Interviewer: What is the target, and where does the binder sit?

Designer: It is an ArsR family transcriptional regulator from Alicyclobacillaceae, possibly just one domain. A nanobody sits across helices and neighbouring strands that present several arginines. All structures and binding outcomes here come from computation, not measurement.

Interviewer: The target sequence is: MVHVIRGDIKEYAGFCRLLADENRLQILFSLDGGQKSVSSIIEGTQLSQTLVSYHLRTLREHGLVKTERRGPFVLYSLIHESLLAWISDTSRFVIVGKQKSMEGQQATAKACYKRKKPGIPEAN

The starting nanobody, 125 residues long, is: DVQLVESGGGLVNPGGSLRLSCAASGRTDDTYATGWFRQAPGKEREFVVAISYGGTTKDAVSLEGRFTISRDNAKNTVYLQINSLRPEDTAVYYCASLAAPPDDVSPDEGDYHYWGQGTLVTVSS

Structure prediction before any mutation:
Amino acid sequence: MVHVIRGDIKEYAGFCRLLADENRLQILFSLDGGQKSVSSIIEGTQLSQTLVSYHLRTLREHGLVKTERRGPFVLYSLIHESLLAWISDTSRFVIVGKQKSMEGQQATAKACYKRKKPGIPEAN
Amino acid sequence: DVQLVESGGGLVNPGGSLRLSCAASGRTDDTYATGWFRQAPGKEREFVVAISYGGTTKDAVSLEGRFTISRDNAKNTVYLQINSLRPEDTAVYYCASLAAPPDDVSPDEGDYHYWGQGTLVTVSS
């Protein structure tokens, strides 16, 4: 049986890029269990307020989170409750252990984040 | 947490002016954009004007430049000057805060994290 992507493959790749950010993933998982204020998200992720604000804007603009105003506070929640379960299931594809081999520690300290360039990426 | 308090609302005659204030307190070590929104009786809340931390502004086109926004970062206060008031400007005016880079603003109320209680502006008809 052939597996196909529902809709446009470019749009699906764009969705995958939304998930390809460590901070955005932390924020998405902080919404597990229901609505949270920005203050609760900051506390649960340990990210700065500006960083949380930036990623929440991105997630809201792309339809992954929604907001409800309650008095002076805005509460964030997931639009699709099943998203976190799906992300958790796909984490079985993450390659672990190779980086704990004789050379692996440098890669995690340097690469990932990296920054940049070109080199080995993210790293950066 | 940031707390916002609006003030300066009241009753005014058509053609008059009011100055609203939005004072911020609490933790403010990030840069903030401040937006003003209003909600007339029976209507949806709408964007009025916003100012970035560095002074960049964005206005709702329908307001014809009658609303001037400014900020005093030393006092953590944003001011909204409303001129040539009309009966249709009658609404509760809210200020809201968004942690953002110094040159960034948003007209979208969904981007704002903290809101004031609102101050009522009534323009007699």
């Amino acid at each position: 049986m052939v597996h196909v992507i529902r809709g446009d493959i470019k749009e699906y790749a764009g969705f995958c890029r939304l998930l390809a950010d460590e901070n955005r993933l932390q924020i998405l998982f902080s919404l597990d269990g229901g609505q949270k204020s920005v203050s609760s998200i900051i506390e649960g992720t340990q990210l700065s307020q500006t960083l949380v604000s930036y990623h929440l804007r991105t997630l809201r603009e792309h339809g992954l989170v929604k907001t409800e105003r309650r008095g002076p506070f805005v509460l964030y929640s997931l639009i699709h409750e099943s998203l976190l379960a799906w992300i958790s299931d796909t984490s079985r594809f993450v390659i672990v252990g190779k980086q704990k081999s004789m050379e692996g520690q440098q890669a995690t300290a340097k690469a990932c984040y990296k920054r940049k360039k070109p080199g080995i990426p993210e790293a950066n | 947490d940031v707390q916002l308090v609006e003030s300066g609302g009241g009753l005014v005659n058509p053609g008059g002016s009011l100055r609203l204030s939005c004072a911020a307190s609490g933790r403010t070590d990030d840069t903030y954009a401040t937006g003003w929104f209003r909600q007339a009786p029976g209507k949806e809340r709408e964007f009025v004007v916003a100012i970035s931390y560095g002074g960049t502004t964005k206005d709702a086109v329908s307001l014809e430049g009658r609303f001037t926004i400014s900020r005093d970062n030393a006092k953590n206060t944003v001011y909204l000057q409303i001129n040539s008031l009309r009966p249709e400007d009658t609404a509760v005016y809210y200020c809201a805060s968004l942690a953002a880079p110094p040159d960034d603003v948003s007209p979208d109320e969904g981007d704002y994290h903290y809101w004031g209680q609102g101050t009522l502006v009534t323009v007699s008809s």

Numbering sequentially along each chain, rather than by an antibody scheme, what touches what?

Designer: The binder's CDR3 loop supplies most contacts, facing target V38, Q49, S53, R57, R60 and Y76. Its CDR1 reaches Q49, and its framework meets target S39, R69 and P72.

Interviewer: Substitutions are all in the binder, and each design is compared with the current lead, initially that starting sequence. What does L98R+S106A do?

Designer: It ranks worse, with no reliable placement on the target. In CDR3, L98 rests against target R57 and S106 grazes it. Arginine at 98 would put like charges together, a plausible cost, though the substitutions are not separated.

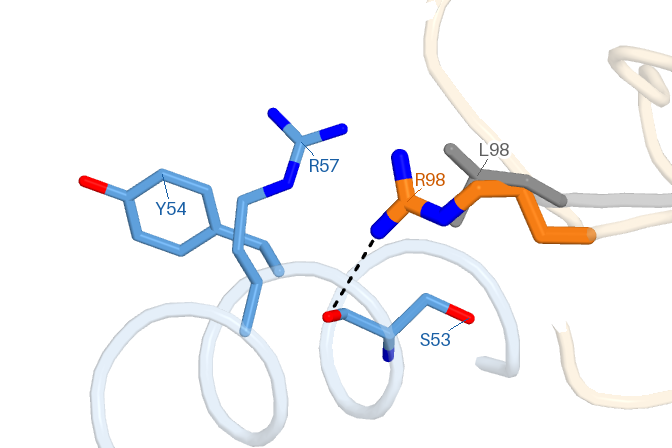
L98R near target S53, Y54 and R57, with the old side chain gray, the new one orange and target residues blue. The close-ups each come from a single predicted structure, whose polar contacts are dashed; the text counts only contacts that most of the models share.

Interviewer: And D104N+D108T?

Designer: That is a predicted loss. These CDR3 aspartates form salt bridges, D104 with target R57 and D108 with R60. Neutral replacements cannot offer that charge pairing, which may be why the binder finds no settled position.

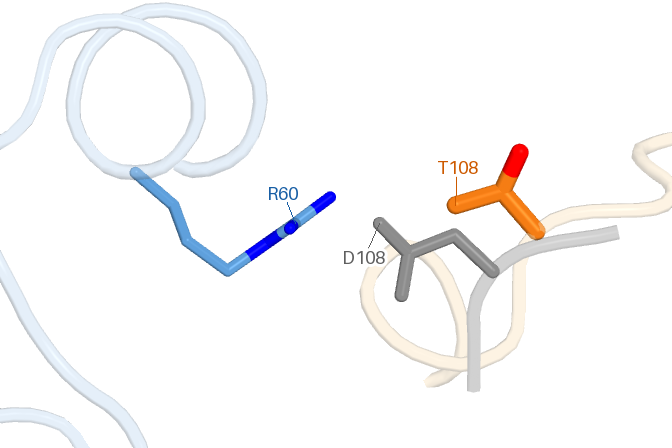
D108T beside target R60.

Interviewer: What about G110V+H113F?

Designer: The modelled interface deteriorates, and the pose becomes uncertain. In CDR3, G110 hydrogen-bonds to target R60 through its backbone, while H113 lies against V38 and S53 and hydrogen-bonds to S53 and Y76. Phenylalanine lacks histidine's polar nitrogens, and valine restricts the backbone; either could matter.

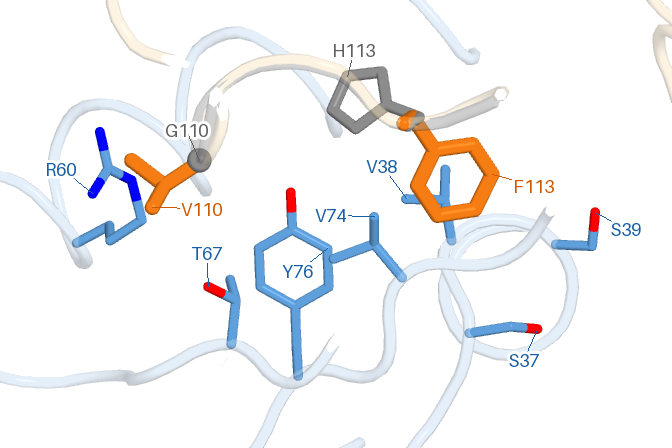
G110V+H113F laid onto the earlier pose, with target V38, R60 and Y76.

Interviewer: How does Y32F+G110L fare?

Designer: It is a poorer predicted binder, without a dependable pose. Y32, in CDR1, hydrogen-bonds to target Q49, and phenylalanine lacks its hydroxyl. Leucine also adds bulk near target R60, so the cause is ambiguous.

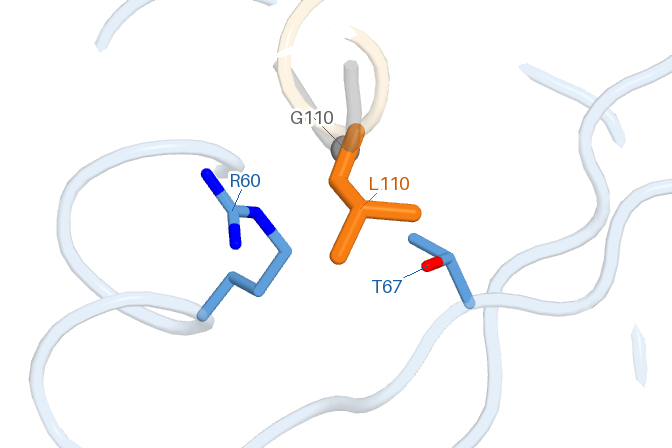
G110L with target R60 and T67.

Interviewer: What happens with Y112G alone?

Designer: It ranks worse and has no clear docking position. Y112 only brushes target V74, so direct contacts explain little. Its ring may support the shape of CDR3, which glycine would loosen.

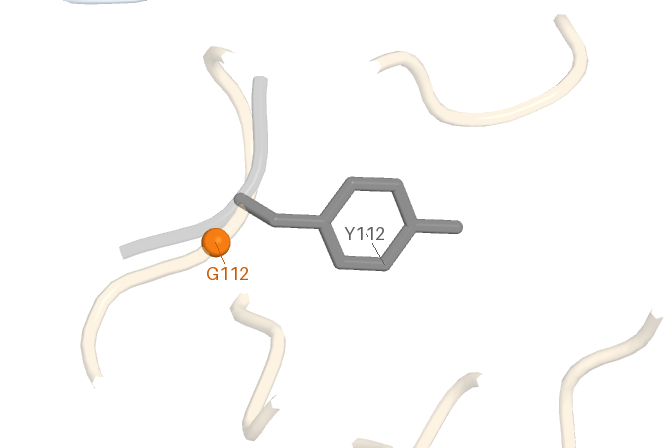
Y112G, with no target residue close enough to draw.

Interviewer: And Y32R+D108G?

Designer: A predicted loss, with the placement unresolved. It replaces the binder's partners for target Q49 and R60. Adding a positive charge while removing a negative one probably suits this arginine-rich surface poorly.

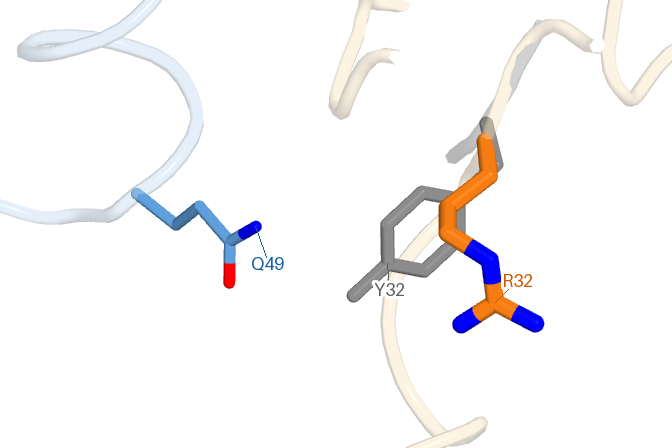
Y32R near target Q49.

Interviewer: What does H113R do by itself?

Designer: The modelled interface deteriorates, leaving no trustworthy pose. Histidine's compact ring fits against target V38 while bonding to S53 and Y76. Arginine is also polar, but longer and charged, so I infer that this spot needs shape as well as hydrogen bonding.

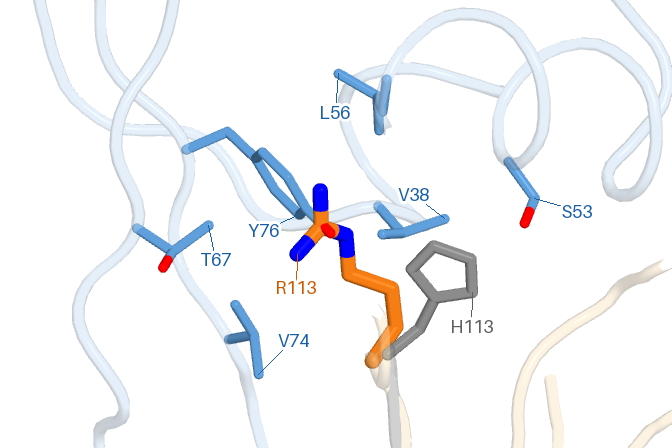
H113R laid onto the earlier pose, with target V38, S53 and Y76.

Interviewer: How about V105T+S106M?

Designer: This pair ranks worse, and its position on the target is uncertain. Within CDR3, V105 has no consistent target contact and S106 just skims R57. The contacts do not explain the result.

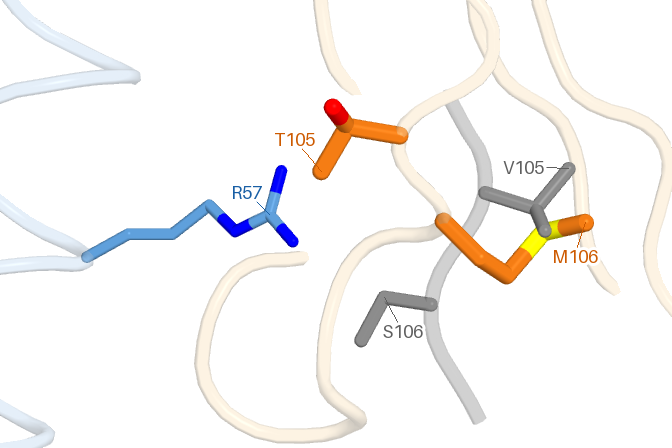
V105T+S106M laid onto the earlier pose, near target R57.

Interviewer: And G110L on its own?

Designer: It is a poorer predicted binder, again lacking a firm pose, so this substitution suffices for a loss. Glycine bonds to target R60 through its backbone, and its small size or flexibility may help the loop sit there.

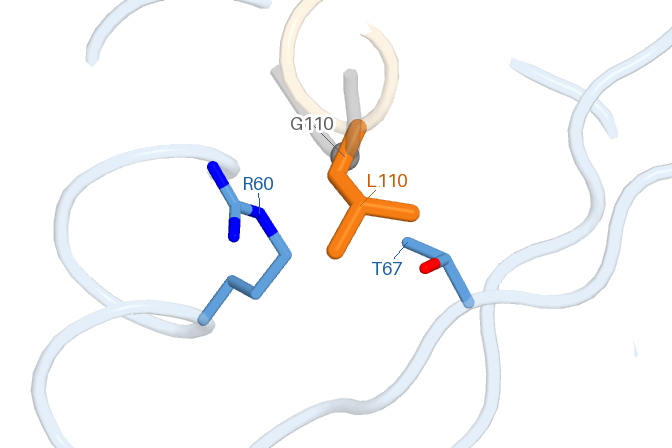
G110L beside target R60 and T67.

Interviewer: What comes of D30E?

Designer: The ranking is essentially unchanged. D30, in CDR1, hardly reaches target Q49. The longer glutamate leans on Q49, hydrogen-bonds to the backbone of Q49 and T50, and bonds to T50 itself. Exposed polar groups must give up water to pair, which may cancel the benefit. The starting sequence remains the current lead.

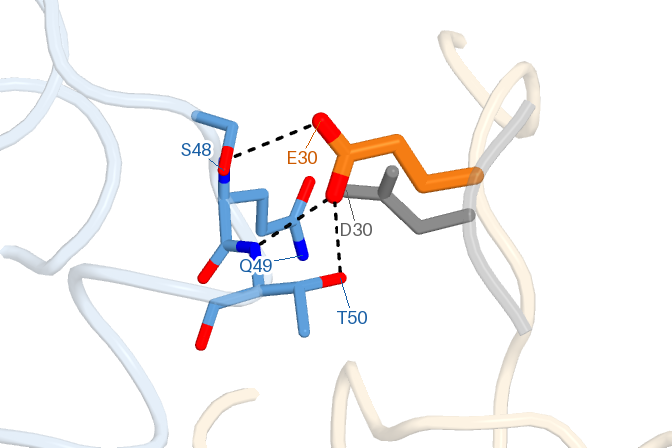
D30E with target S48, Q49 and T50.

Interviewer: What about L98I+D108N?

Designer: That gives a predicted loss and no convincing placement. Isoleucine reshapes the side chain lying against target R57, and asparagine removes the charge paired with R60. The lost charge is a reasonable suspect, but it is not isolated.

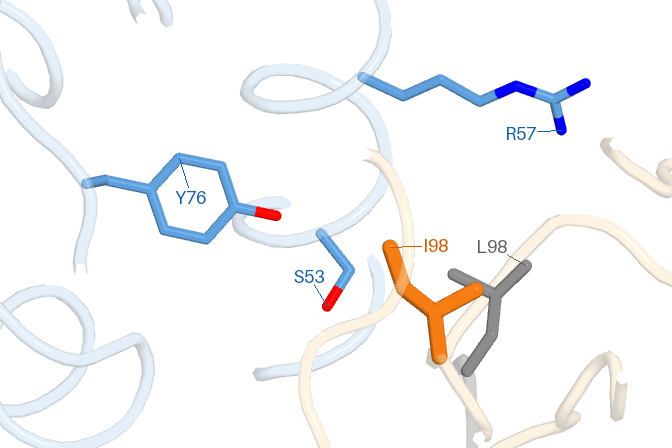
L98I near target S53, R57 and Y76.

Interviewer: And A99F?

Designer: The modelled interface improves, making this the current lead. A99, in CDR3, touches target Q49 and bonds to S53 through its backbone. Phenylalanine keeps both contacts and reaches V38 and I42, probably covering hydrophobic surface that alanine is too short to bury. Binder Y114 also settles against V38, while L98 eases away from R57.

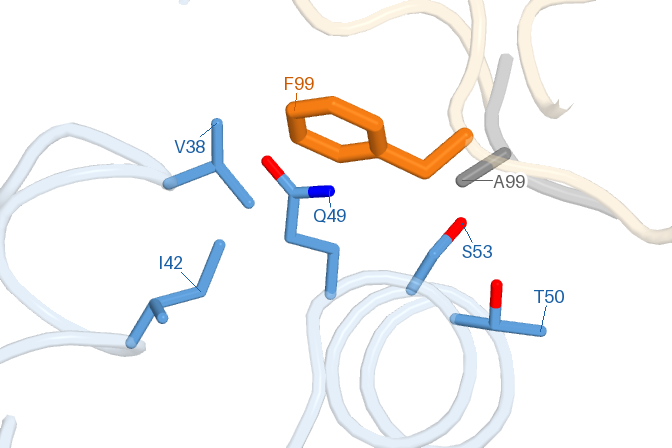
A99F among target V38, I42, Q49, T50 and S53.

Interviewer: From there, what does T31N+F99A do?

Designer: It ranks far worse. In CDR1, position 31 gives up a faint contact with target T50. Alanine at 99 retains the S53 backbone bond but loses V38 and I42, and binder Y114 leaves V38. Although binder Y32 regains its bond to Q49, the missing ring likely matters more.

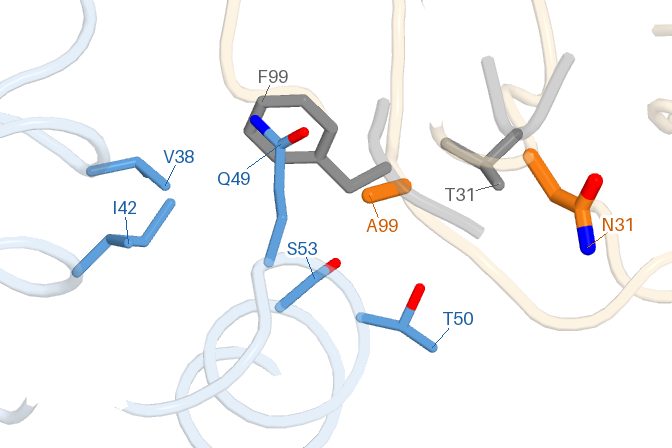
T31N+F99A with target V38, I42, Q49 and T50.

Interviewer: How does R27E+T31S fare?

Designer: It is a better predicted binder and becomes the current lead, retaining F99. Both lie in CDR1. R27 has no steady contact and glutamate merely grazes target Q49, while serine skims T50 as threonine does. Binder G116 even loses a backbone bond to R69. Contacts do not explain the gain, though a more negative binder may suit this positive surface.

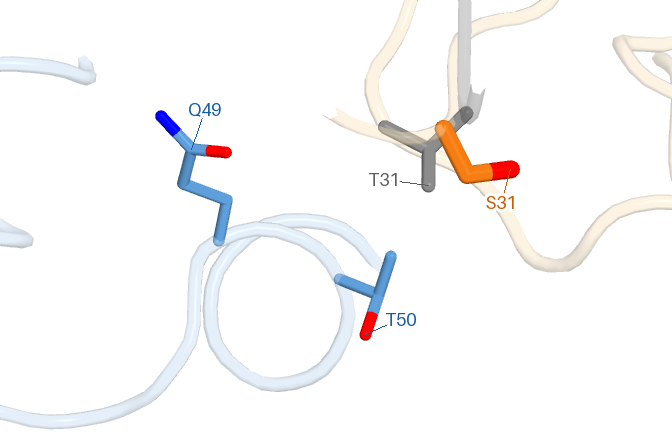
T31S near target Q49 and T50.

Interviewer: And Y32N+L98V?

Designer: A predicted gain, so both carry forward into the current lead. By now Y32 has no stable target contact, nor does asparagine. L98 brushes target S53 and R57, valine only S53. Elsewhere, binder D29 and S31 gain hydrogen bonds to Q49, and G116 regains R69. Binder D30 leaves Q49, D104 loses its R57 salt bridge, and Y114 its S39 bond. The smaller side chains may let the loops resettle, but neither earns separate credit.

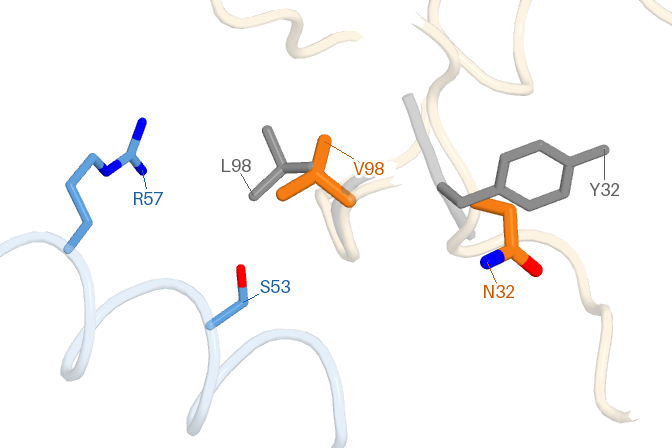
Y32N+L98V with target S53 and R57.

Interviewer: What happens with F99A+G110L?

Designer: The modelled interface deteriorates sharply. Alanine gives up target V38, I42 and T50, and binder D29 and S31 lose Q49. Leucine keeps the backbone bond to R60 and adds side-chain contact, and binder D104 recovers R57, without making up the difference. Earlier comparisons count against both substitutions.

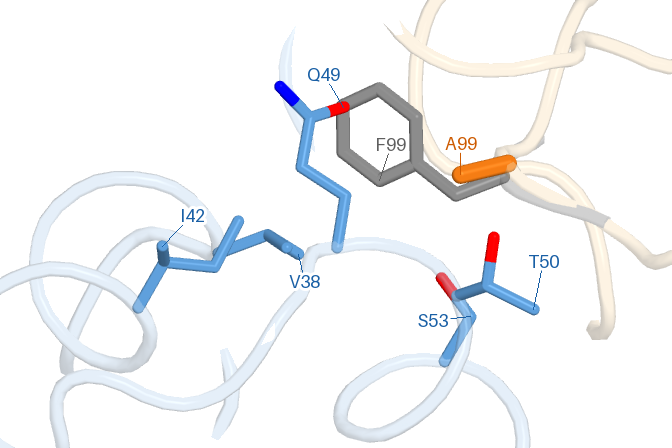
F99A facing target V38, I42, Q49, T50 and S53.

Interviewer: What about V98W+Y112F?

Designer: It is a much poorer predicted binder, with no credible pose. V98 lightly touches target S53, and Y112 skims V74 and Y76. Tryptophan might crowd CDR3, or the tyrosine hydroxyl might help organise it; these sparse contacts cannot tell us.

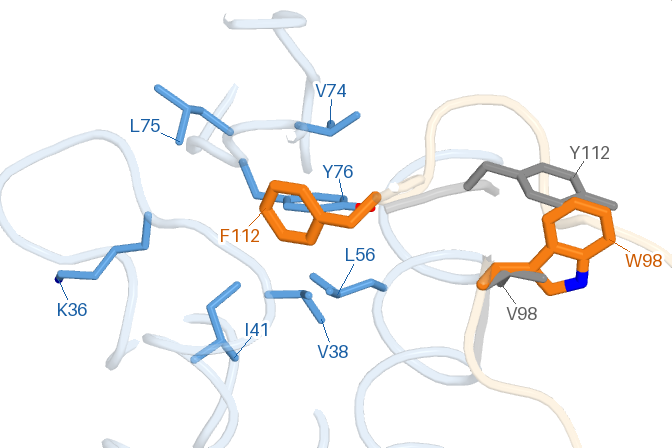
V98W+Y112F laid onto the earlier pose, with target V38, V74 and Y76.

Interviewer: And G110M?

Designer: That is a large predicted loss. Methionine lies against target R60, but the backbone bond disappears. Binder F99 also loses V38 and I42, and S31 loses Q49, despite added contacts at target T50, P72 and Y76. As with leucine, bulk here seems to disturb how the loop sits.

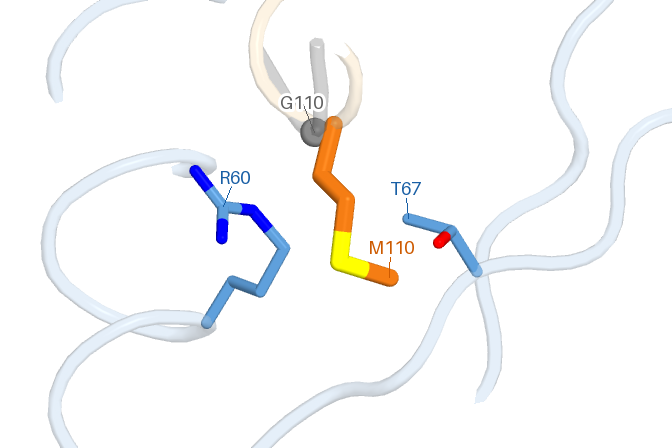
G110M next to target R60 and T67.

Interviewer: Which design ranks best overall?

Designer: The one carrying R27E+T31S+Y32N+L98V+A99F. It ranks far better than the start, with a moderately confident predicted interface.

Its sequence is: DVQLVESGGGLVNPGGSLRLSCAASGETDDSNATGWFRQAPGKEREFVVAISYGGTTKDAVSLEGRFTISRDNAKNTVYLQINSLRPEDTAVYYCASVFAPPDDVSPDEGDYHYWGQGTLVTVSS

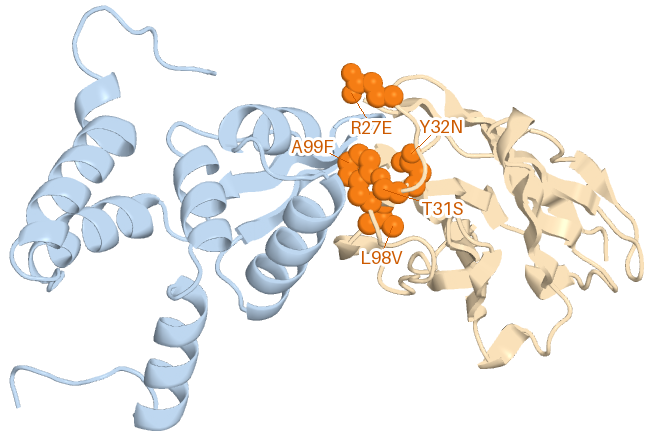
The final complex, target pale blue and binder pale orange, with side chains that differ from the start as orange spheres.

Interviewer: So what does this target want from a binder?

Designer: The predictions favor a large hydrophobic ring at binder position 99, covering target V38 and I42 while its backbone bonds to S53, with binder Y114 alongside against V38 and F73. They favor histidine at 113 for target S53 and Y76, glycine at 110 beside R60, and keeping Y112.

The best design pairs binder D108 with target R60, and D111 with R57 and R60, though neither aspartate is tested alone and both sit near the like-charged E61. Small polar residues at binder 29 and 31 bond to Q49, with a modest hydrophobic side chain at 98. In the framework, D1 bonds to target S39, and the backbones of W115 and G116 meet P72 and R69.

The predictions argue against shrinking 99 to alanine, putting bulk at 110, and introducing arginines, though only H113R isolates that last point. Extra contacts are no guarantee of a predicted gain, especially when those around F99 are lost.